The target is a TlpA disulfide reductase family protein from Thiothrix.

Target sequence: MTEINPPLAIPELKLPDMDDKLVDIESMKGKVVVVNFWATWCPPCRREMASLENLYQETKDKNVEVIAVNVGEDTDTVFPFINSLDVIPTFAVLLDKDSSAMKRWKARSLPTTYVVNAEGKVIYRAVGGREFDHPDVVNKIQSGLASD

Starting minibinder sequence: SPDERFLRREVEELDALLAEAERRAEAGEYDTDDLTRRFEELFERFNGKNIELEDVDDDILFEIDLEAARQFSKIFQVMMLMKAARAAMQ

Co-folded model of the target and the binder:
Amino acid sequence: MTEINPPLAIPELKLPDMDDKLVDIESMKGKVVVVNFWATWCPPCRREMASLENLYQETKDKNVEVIAVNVGEDTDTVFPFINSLDVIPTFAVLLDKDSSAMKRWKARSLPTTYVVNAEGKVIYRAVGGREFDHPDVVNKIQSGLASD
Amino acid sequence: SPDERFLRREVEELDALLAEAERRAEAGEYDTDDLTRRFEELFERFNGKNIELEDVDDDILFEIDLEAARQFSKIFQVMMLMKAARAAMQ
């Protein structure tokens, strides 16, 4: 993952989840937020999904949130896909149906993952698939909780 | 620009792959191995390790990205239907 220093202000992220409930990243200040951009047709996105769930399970009690932003697809596409996975994700899945969040966040390559610190600023960017449950990656993500 | 022409050519290859996937599906040719290989090659080129796109307007890039994503999604859906049909024929 590439460190973003100085930390950058985030673009708007306010999107419906799979139950059509609006989720706004601004409500998550005080937590580290892992923002993952993906699509069902993206091979490396599919390969990393289990590790992203493992990260979430390890960190959800430690003020770390995971949100997966689906680029350009609707519930009728995303829901059956998710339920076909060997490891069904339990983190939030948001729908960027018109891809406007993808544009604002400059997530042109899939997958792209941002680590947003507790103050709402980007501290890491990962382009391409990762083993998100690797201890080195988990430690970097948790560093976003630190304040001096 | 050369980068815009490259990306538009990749979208044309996606259009051709979609047409071929649809043709195979309509013909009952449900083996997806070749389509998957070609899909992943196009994905790697378009999603691109060496894309440093300095001479393409951001609005043009977004337009191209939307079109490519639509085509990728359609091809993937056709391939999933073909896999399901093949499994049903066992």

All structures and binding outcomes here come from computational prediction, not measurement.

## Trial 1

The binder bearing Asp65 to Ile and Phe76 to Ile is predicted to stick worse than the incumbent, the best design so far. Ile65 only packs against target Arg108, where Asp65 made a salt bridge, though binder Asp58 picks one up. Phe76 spanned target Thr40, Trp41 and Arg46, while the shorter Ile reaches only Trp41. That lost coverage may matter.

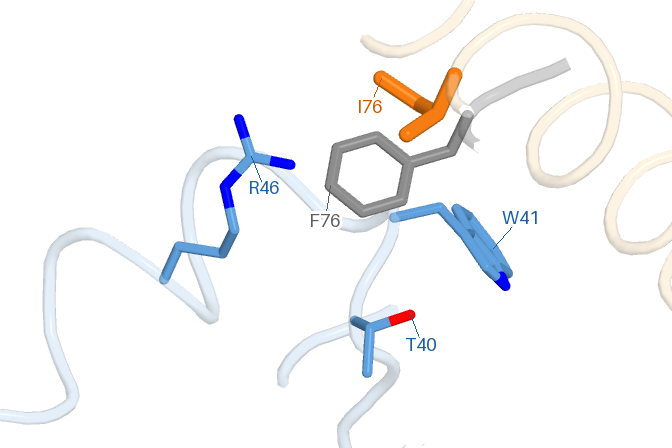
Phe76 to Ile near target Thr40, Trp41 and Arg46, with the old side chain gray, the new one orange and target residues blue. In every panel, a dashed line is a polar contact in that particular model; the description keeps to bonds found in a majority of the models.

## Trial 2

With Glu40 to Met, Asn47 to Phe, Asp65 to Glu and Phe76 to Ile, the binder is a far weaker predicted hit than the incumbent. Met40 still rests on target Pro43, and Glu65 preserves the Arg108 salt bridge. Phe47 packs on target Trp41 and Leu110 but can hydrogen bond only through its backbone. Ile76 again gives up Thr40 and Arg46, a likely part of the cost.

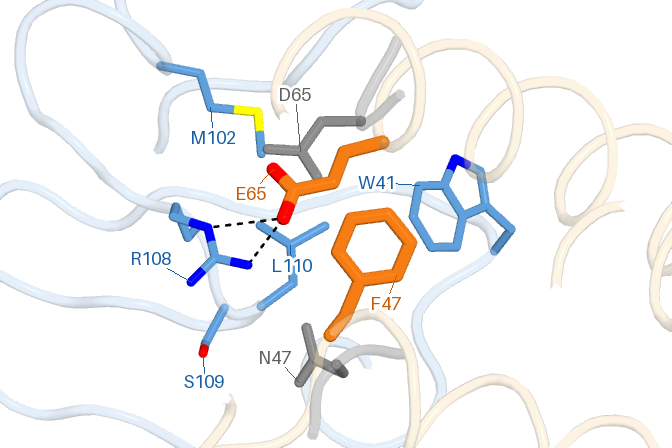
Asn47 to Phe and Asp65 to Glu near target Trp41, Arg108, Ser109 and Leu110.

## Trial 3

Should Phe39 to Asn and Phe62 to Tyr be made, predicted recognition deteriorates sharply. No reliable pose emerges. Phe39 covered target Trp41 and Pro43, and Phe62 lay against Ser99, Met102 and Lys103. Tyr keeps a ring whereas Asn is small and polar, making position 39 the likelier cause.

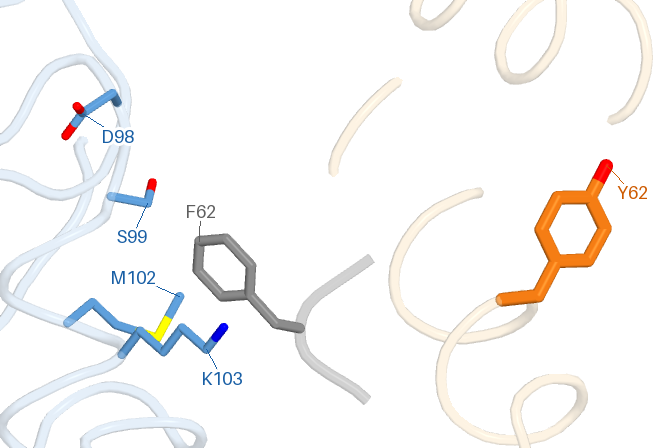
Phe62 to Tyr, overlaid on the earlier pose, near target Ser99, Met102 and Lys103.

## Trial 4

The modelled interface with Leu53 to Ala, Phe62 to Tyr, Ala69 to Gly and Gln77 to Glu is about as good as the incumbent's. Tyr62 loses target Met102 but packs on Asp98 and hydrogen bonds to its backbone, while Ala53 bonds to Arg108 through its own backbone. Binder positions 69 and 77 contribute little before or after. Tolerance of Tyr62 adds to the suspicion on Asn39 in trial 3.

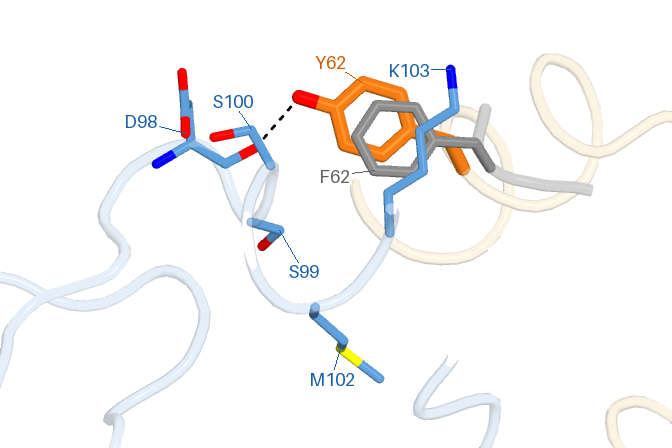
Phe62 to Tyr near target Asp98, Ser99, Met102 and Lys103.

## Trial 5

Versus the incumbent, the design with Glu40 to Leu, Phe62 to Gln, Ser73 to Asp and Phe76 to Leu is predicted to bind far worse. Its placement is too uncertain to read contacts from. Two packing rings are gone, and Asp73 could bring a negative charge close to target Glu73. Any of these might contribute.

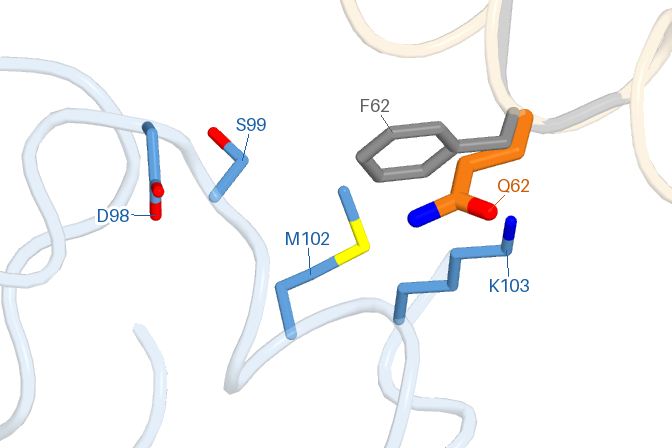
Phe62 to Gln, overlaid on the earlier pose, near target Ser99, Met102 and Lys103.

## Trial 6

The binder carrying Leu53 to Ile, Asp58 to Asn, Leu61 to Ile and Phe72 to Leu is expected to stick far less well than the incumbent. Ile61 loses the packing on target Arg108, and Ile53 no longer grazes it. Asn58, like Asp58, has no lasting contact, and Leu72 still meets target Trp41. These modest changes do not explain so large a drop.

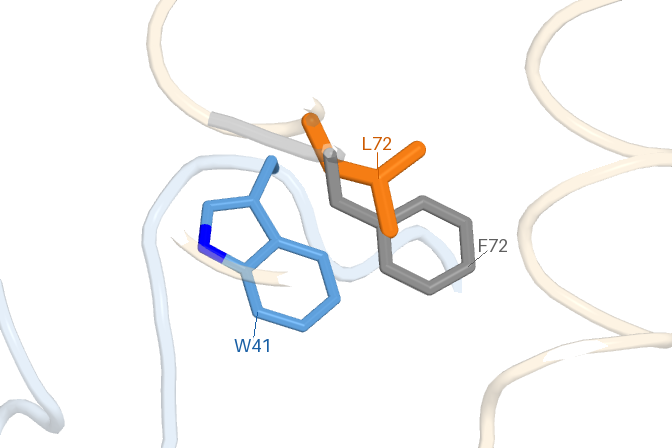
Phe72 to Leu beside target Trp41.

## Trial 7

With Phe62 to Tyr and Phe72 to Met, the binder is a predicted hit comparable to the incumbent. Tyr62 again trades target Met102 for a hydrogen bond to the Asp98 backbone. Met72 takes over the packing on target Trp41, suggesting that a flexible nonpolar chain can stand in for this ring.

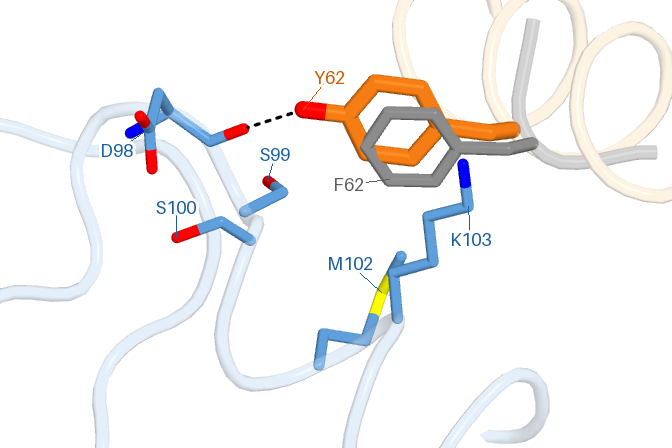
Phe62 to Tyr near target Asp98, Ser99, Met102 and Lys103.

## Trial 8

If Asn50 to Gly and Ser73 to Arg are made, predicted recognition improves. Binder position 50 has no stable contact either way. Ser73 only brushed target Trp41 and Glu73, whereas the longer Arg packs on both and hydrogen bonds to the Gly72 backbone. Its reach and positive charge plausibly suit this acidic loop, though neither swap is tested alone. Both carry forward in the new incumbent.

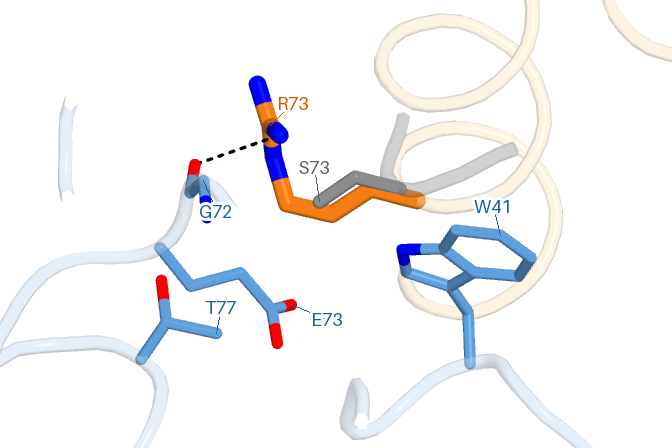
Ser73 to Arg near target Trp41, Gly72, Glu73 and Thr77.

## Trial 9

The interface with Asp58 to Pro, Leu61 to Ile, Asp65 to Gly and Gln77 to Phe is computed to be worse than the incumbent's. In the incumbent, Asp58 forms the salt bridge to target Arg108, which Pro cannot do. Ile61 and Gly65 lose touch with that arginine, and Phe77 finds no partner. Stripping away both acids and the packing around Arg108 probably accounts for the decline.

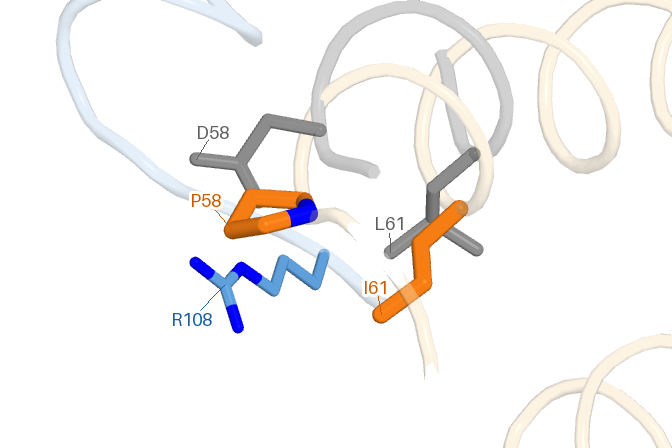
Asp58 to Pro and Leu61 to Ile beside target Arg108.

## Trial 10

Against the incumbent, the variant with Glu40 to Ile and Phe43 to Tyr has far weaker predicted binding. Ile40 loses the contact with target Pro43. Tyr43 retains the ring's packing on target Trp41, Cys42, Pro43 and Pro44 and adds a hydrogen bond to the Leu110 backbone. The hydroxyl may crowd a snug site, but the contacts leave the size of the loss unexplained.

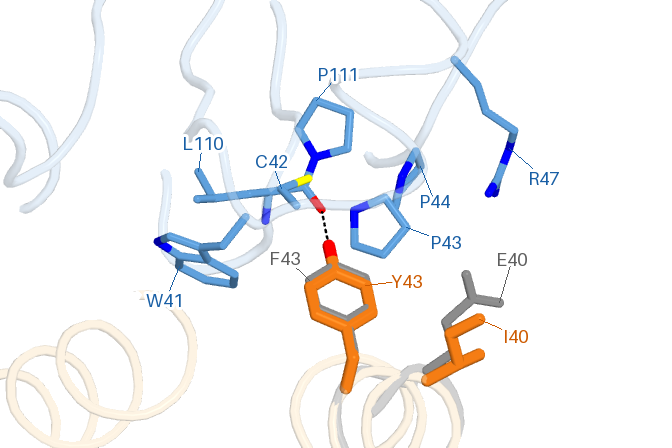
Phe43 to Tyr and Glu40 to Ile near target Trp41, Cys42, Pro43, Pro44 and Leu110.

## Trial 11

The binder bearing Phe43 to Glu and Asp58 to Glu is modelled as sticking far worse than the incumbent. It has no dependable pose. Glu58 keeps the charge that paired with target Arg108, but Glu43 replaces a ring on the nonpolar stretch from target Trp41 to Pro44. Burying a carboxylate there seems the greater problem.

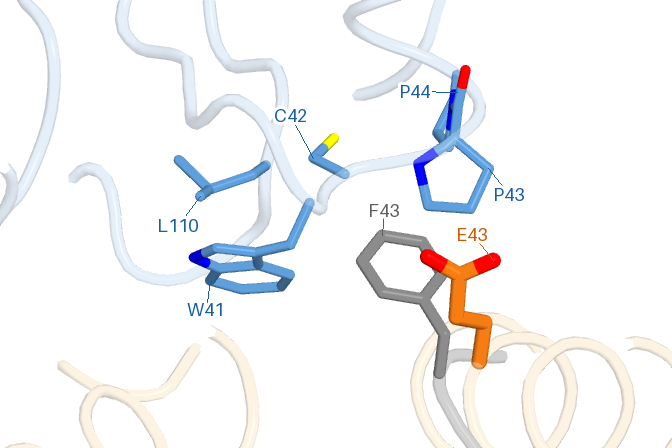
Phe43 to Glu, overlaid on the earlier pose, near target Trp41, Cys42, Pro43 and Pro44.

## Trial 12

With Asn47 to Asp, Gly50 to Leu, Asp55 to Glu and Ala69 to Arg, the binder is a stronger predicted hit than the incumbent. Asp47 hydrogen bonds to target Ser109 and the Leu110 backbone. Previously idle positions engage, with Leu50 packing on target Arg108 and Glu55 pairing with Lys106. Arg69 adds target Met102 and the Arg108 backbone to Ala's Trp41 contact.

Binder Glu54 and Asp57 also gain salt bridges to target Arg125 and Lys103, respectively, while binder Leu61 leaves Arg108 and Phe62 leaves Ser99. The gain may reflect wider coverage and better charge matching, with no single swap isolated. All four carry forward in the new incumbent.

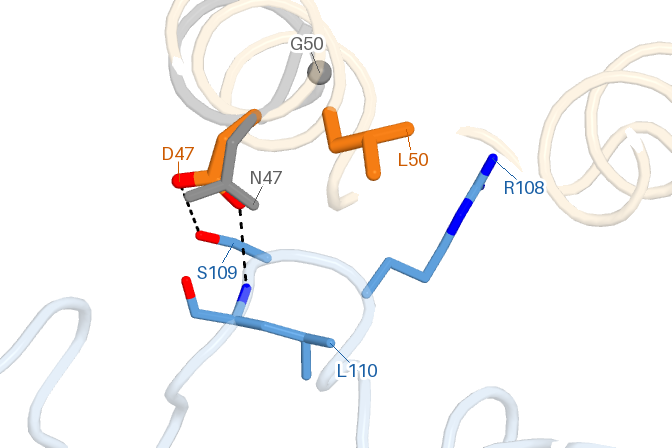
Asn47 to Asp and Gly50 to Leu near target Arg108, Ser109 and Leu110.

## Trial 13

Should Ile51 to Leu and Glu55 to Asn be made, predicted recognition stays about the same. Leu51 keeps target Val127 and adds Ser109. Asn55 turns the salt bridge with target Lys106 into a hydrogen bond, and binder Arg69 now sits near the like-charged Arg108. Small gains and losses may cancel, and the incumbent stays.

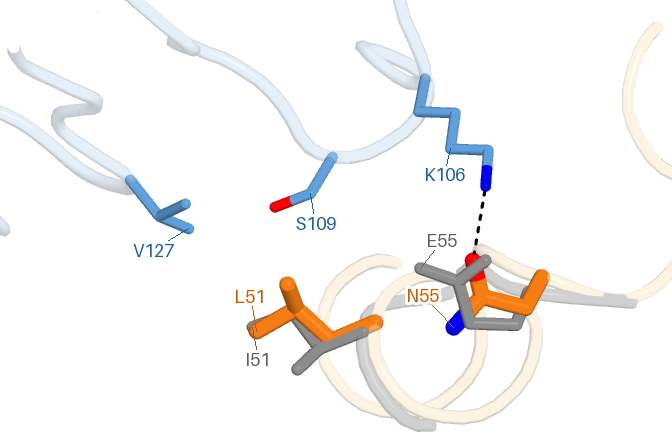
Ile51 to Leu and Glu55 to Asn near target Lys106, Ser109 and Val127.

## Trial 14

The predicted interface with Glu55 to Asn, Asp57 to Arg, Arg69 to Ser and Arg73 to Met is far poorer than the incumbent's. No trustworthy pose is found. Asn55 was tolerated in trial 13, which points toward the other swaps. Arg57 reverses the charge facing target Lys103, Ser69 is probably too short to span Trp41 and Met102, and the Met73 side chain cannot donate a hydrogen bond to Gly72.

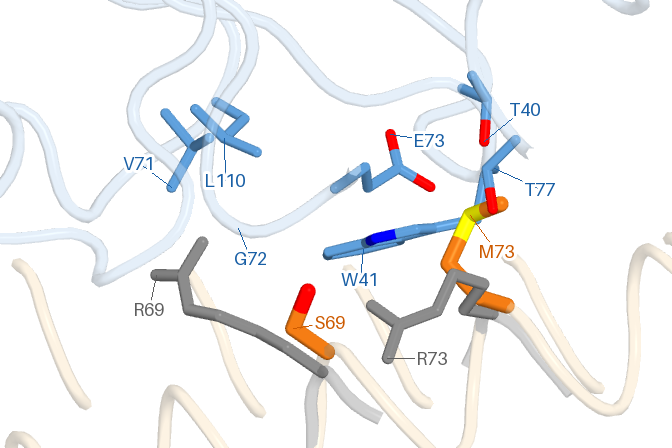
Arg69 to Ser and Arg73 to Met, overlaid on the earlier pose, near target Trp41, Gly72 and Glu73.

## Trial 15

Compared with the incumbent, the design with Leu53 to Tyr and Val56 to Leu is expected to bind far worse. Both original residues only skimmed target Arg108, and neither replacement holds a contact. Binder Glu40, Glu54 and Glu55 lose their salt bridges, although Asp58 gains bridges to target Lys106 and Arg108. The bulkier side chains may act indirectly by reshaping the binder's loop.

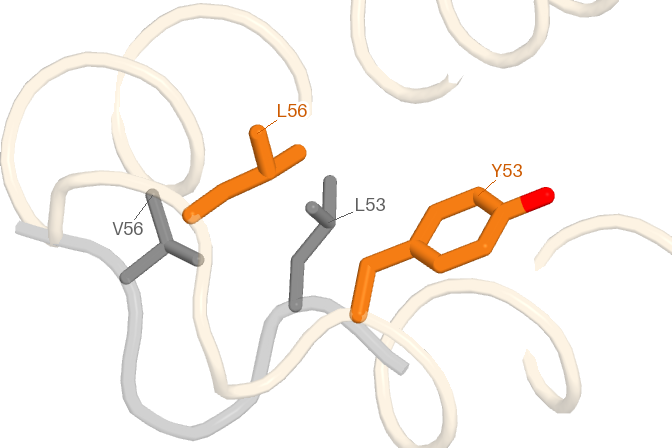
Leu53 to Tyr and Val56 to Leu, with no target residue near enough to draw.

## Trial 16

The binder carrying Phe72 to Glu and Phe76 to Tyr is predicted to stick far worse than the incumbent. Glu72 still meets target Trp41, but brings a charge where Phe or Met offered a nonpolar surface. Tyr76 keeps target Thr40, Trp41 and Arg46 yet loses Phe81, and binder Glu40 loses its bridge to target Arg47. Added polarity around the tryptophan is a plausible cause.

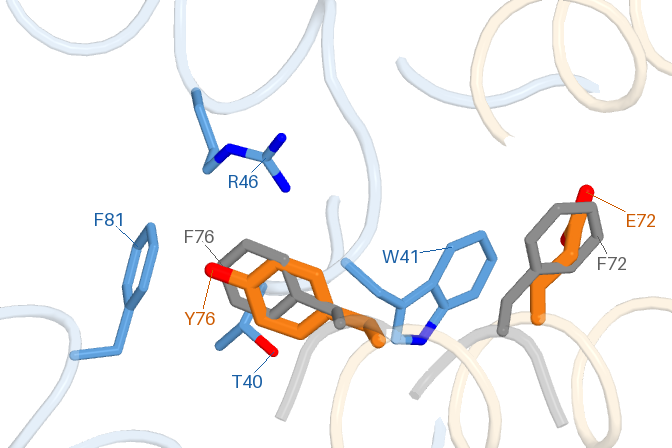
Phe76 to Tyr and Phe72 to Glu near target Thr40, Trp41, Arg46 and Phe81.

## Trial 17

With Asp47 to Leu, Leu66 to His, Phe76 to Gln and Gln77 to His, the binder is a far weaker predicted hit than the incumbent. Its pose is unresolved. Leu47 cannot make Asp's side-chain hydrogen bonds to target Ser109 and Leu110, and Gln76 removes the ring beside Trp41. These seem likelier causes than the swaps at 66 and 77, which were only marginal contacts.

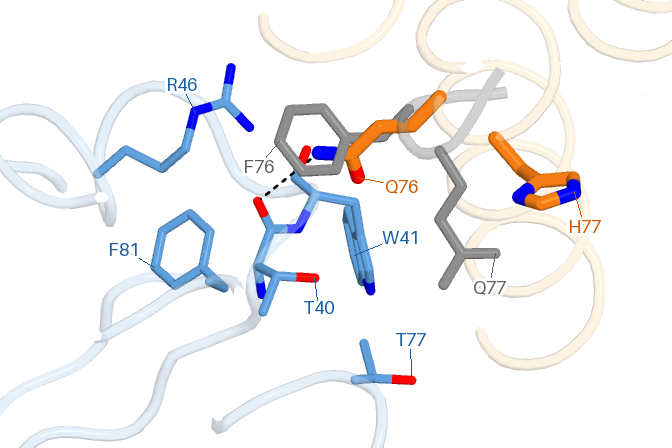
Phe76 to Gln and Gln77 to His, overlaid on the earlier pose, near target Trp41, Arg46, Thr77 and Phe81.

## What the target wants

The best design is that of trial 12, with a confidently modelled interface and far better predicted binding than the start. Its net swaps are Asn47 to Asp, Asn50 to Leu, Asp55 to Glu, Ala69 to Arg and Ser73 to Arg.

Final sequence: SPDERFLRREVEELDALLAEAERRAEAGEYDTDDLTRRFEELFERFDGKLIELEEVDDDILFEIDLEARRQFRKIFQVMMLMKAARAAMQ

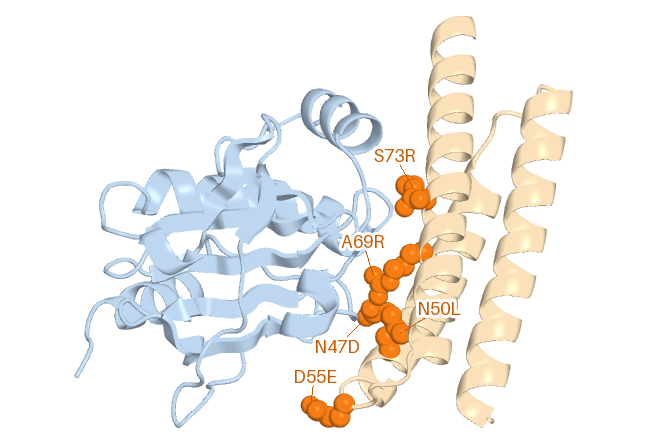
The final complex, with the target pale blue, the binder pale orange and side chains changed from the start as orange spheres.

The predictions favor a nonpolar cover over target Trp41 and its neighbors, with Phe at binder positions 39, 43 and 76 and Phe or Met at 72. Long arginines at 69 and 73 flank the tryptophan and reach the target's backbone. Binder position 62 suits Phe or Tyr against target Lys103, and 47 suits a small hydrogen-bonding residue at Ser109 and Leu110. Aliphatic chains at 50 and 51 pack on target Arg108 and Val127.

Around this core, the models favor acids facing the target's basic residues: binder Glu40 with Arg47, Glu54 with Arg125, Glu55 with Lys106 (where Asn is tolerated), Asp57 and Asp59 with Lys103, and Asp65 with Arg108. They argue against polar or charged replacements in the Trp41 cover, smaller residues at 76, reversed charge at 57 and extra bulk at 53 and 56. Since every trial combines swaps, each single-position preference remains an inference.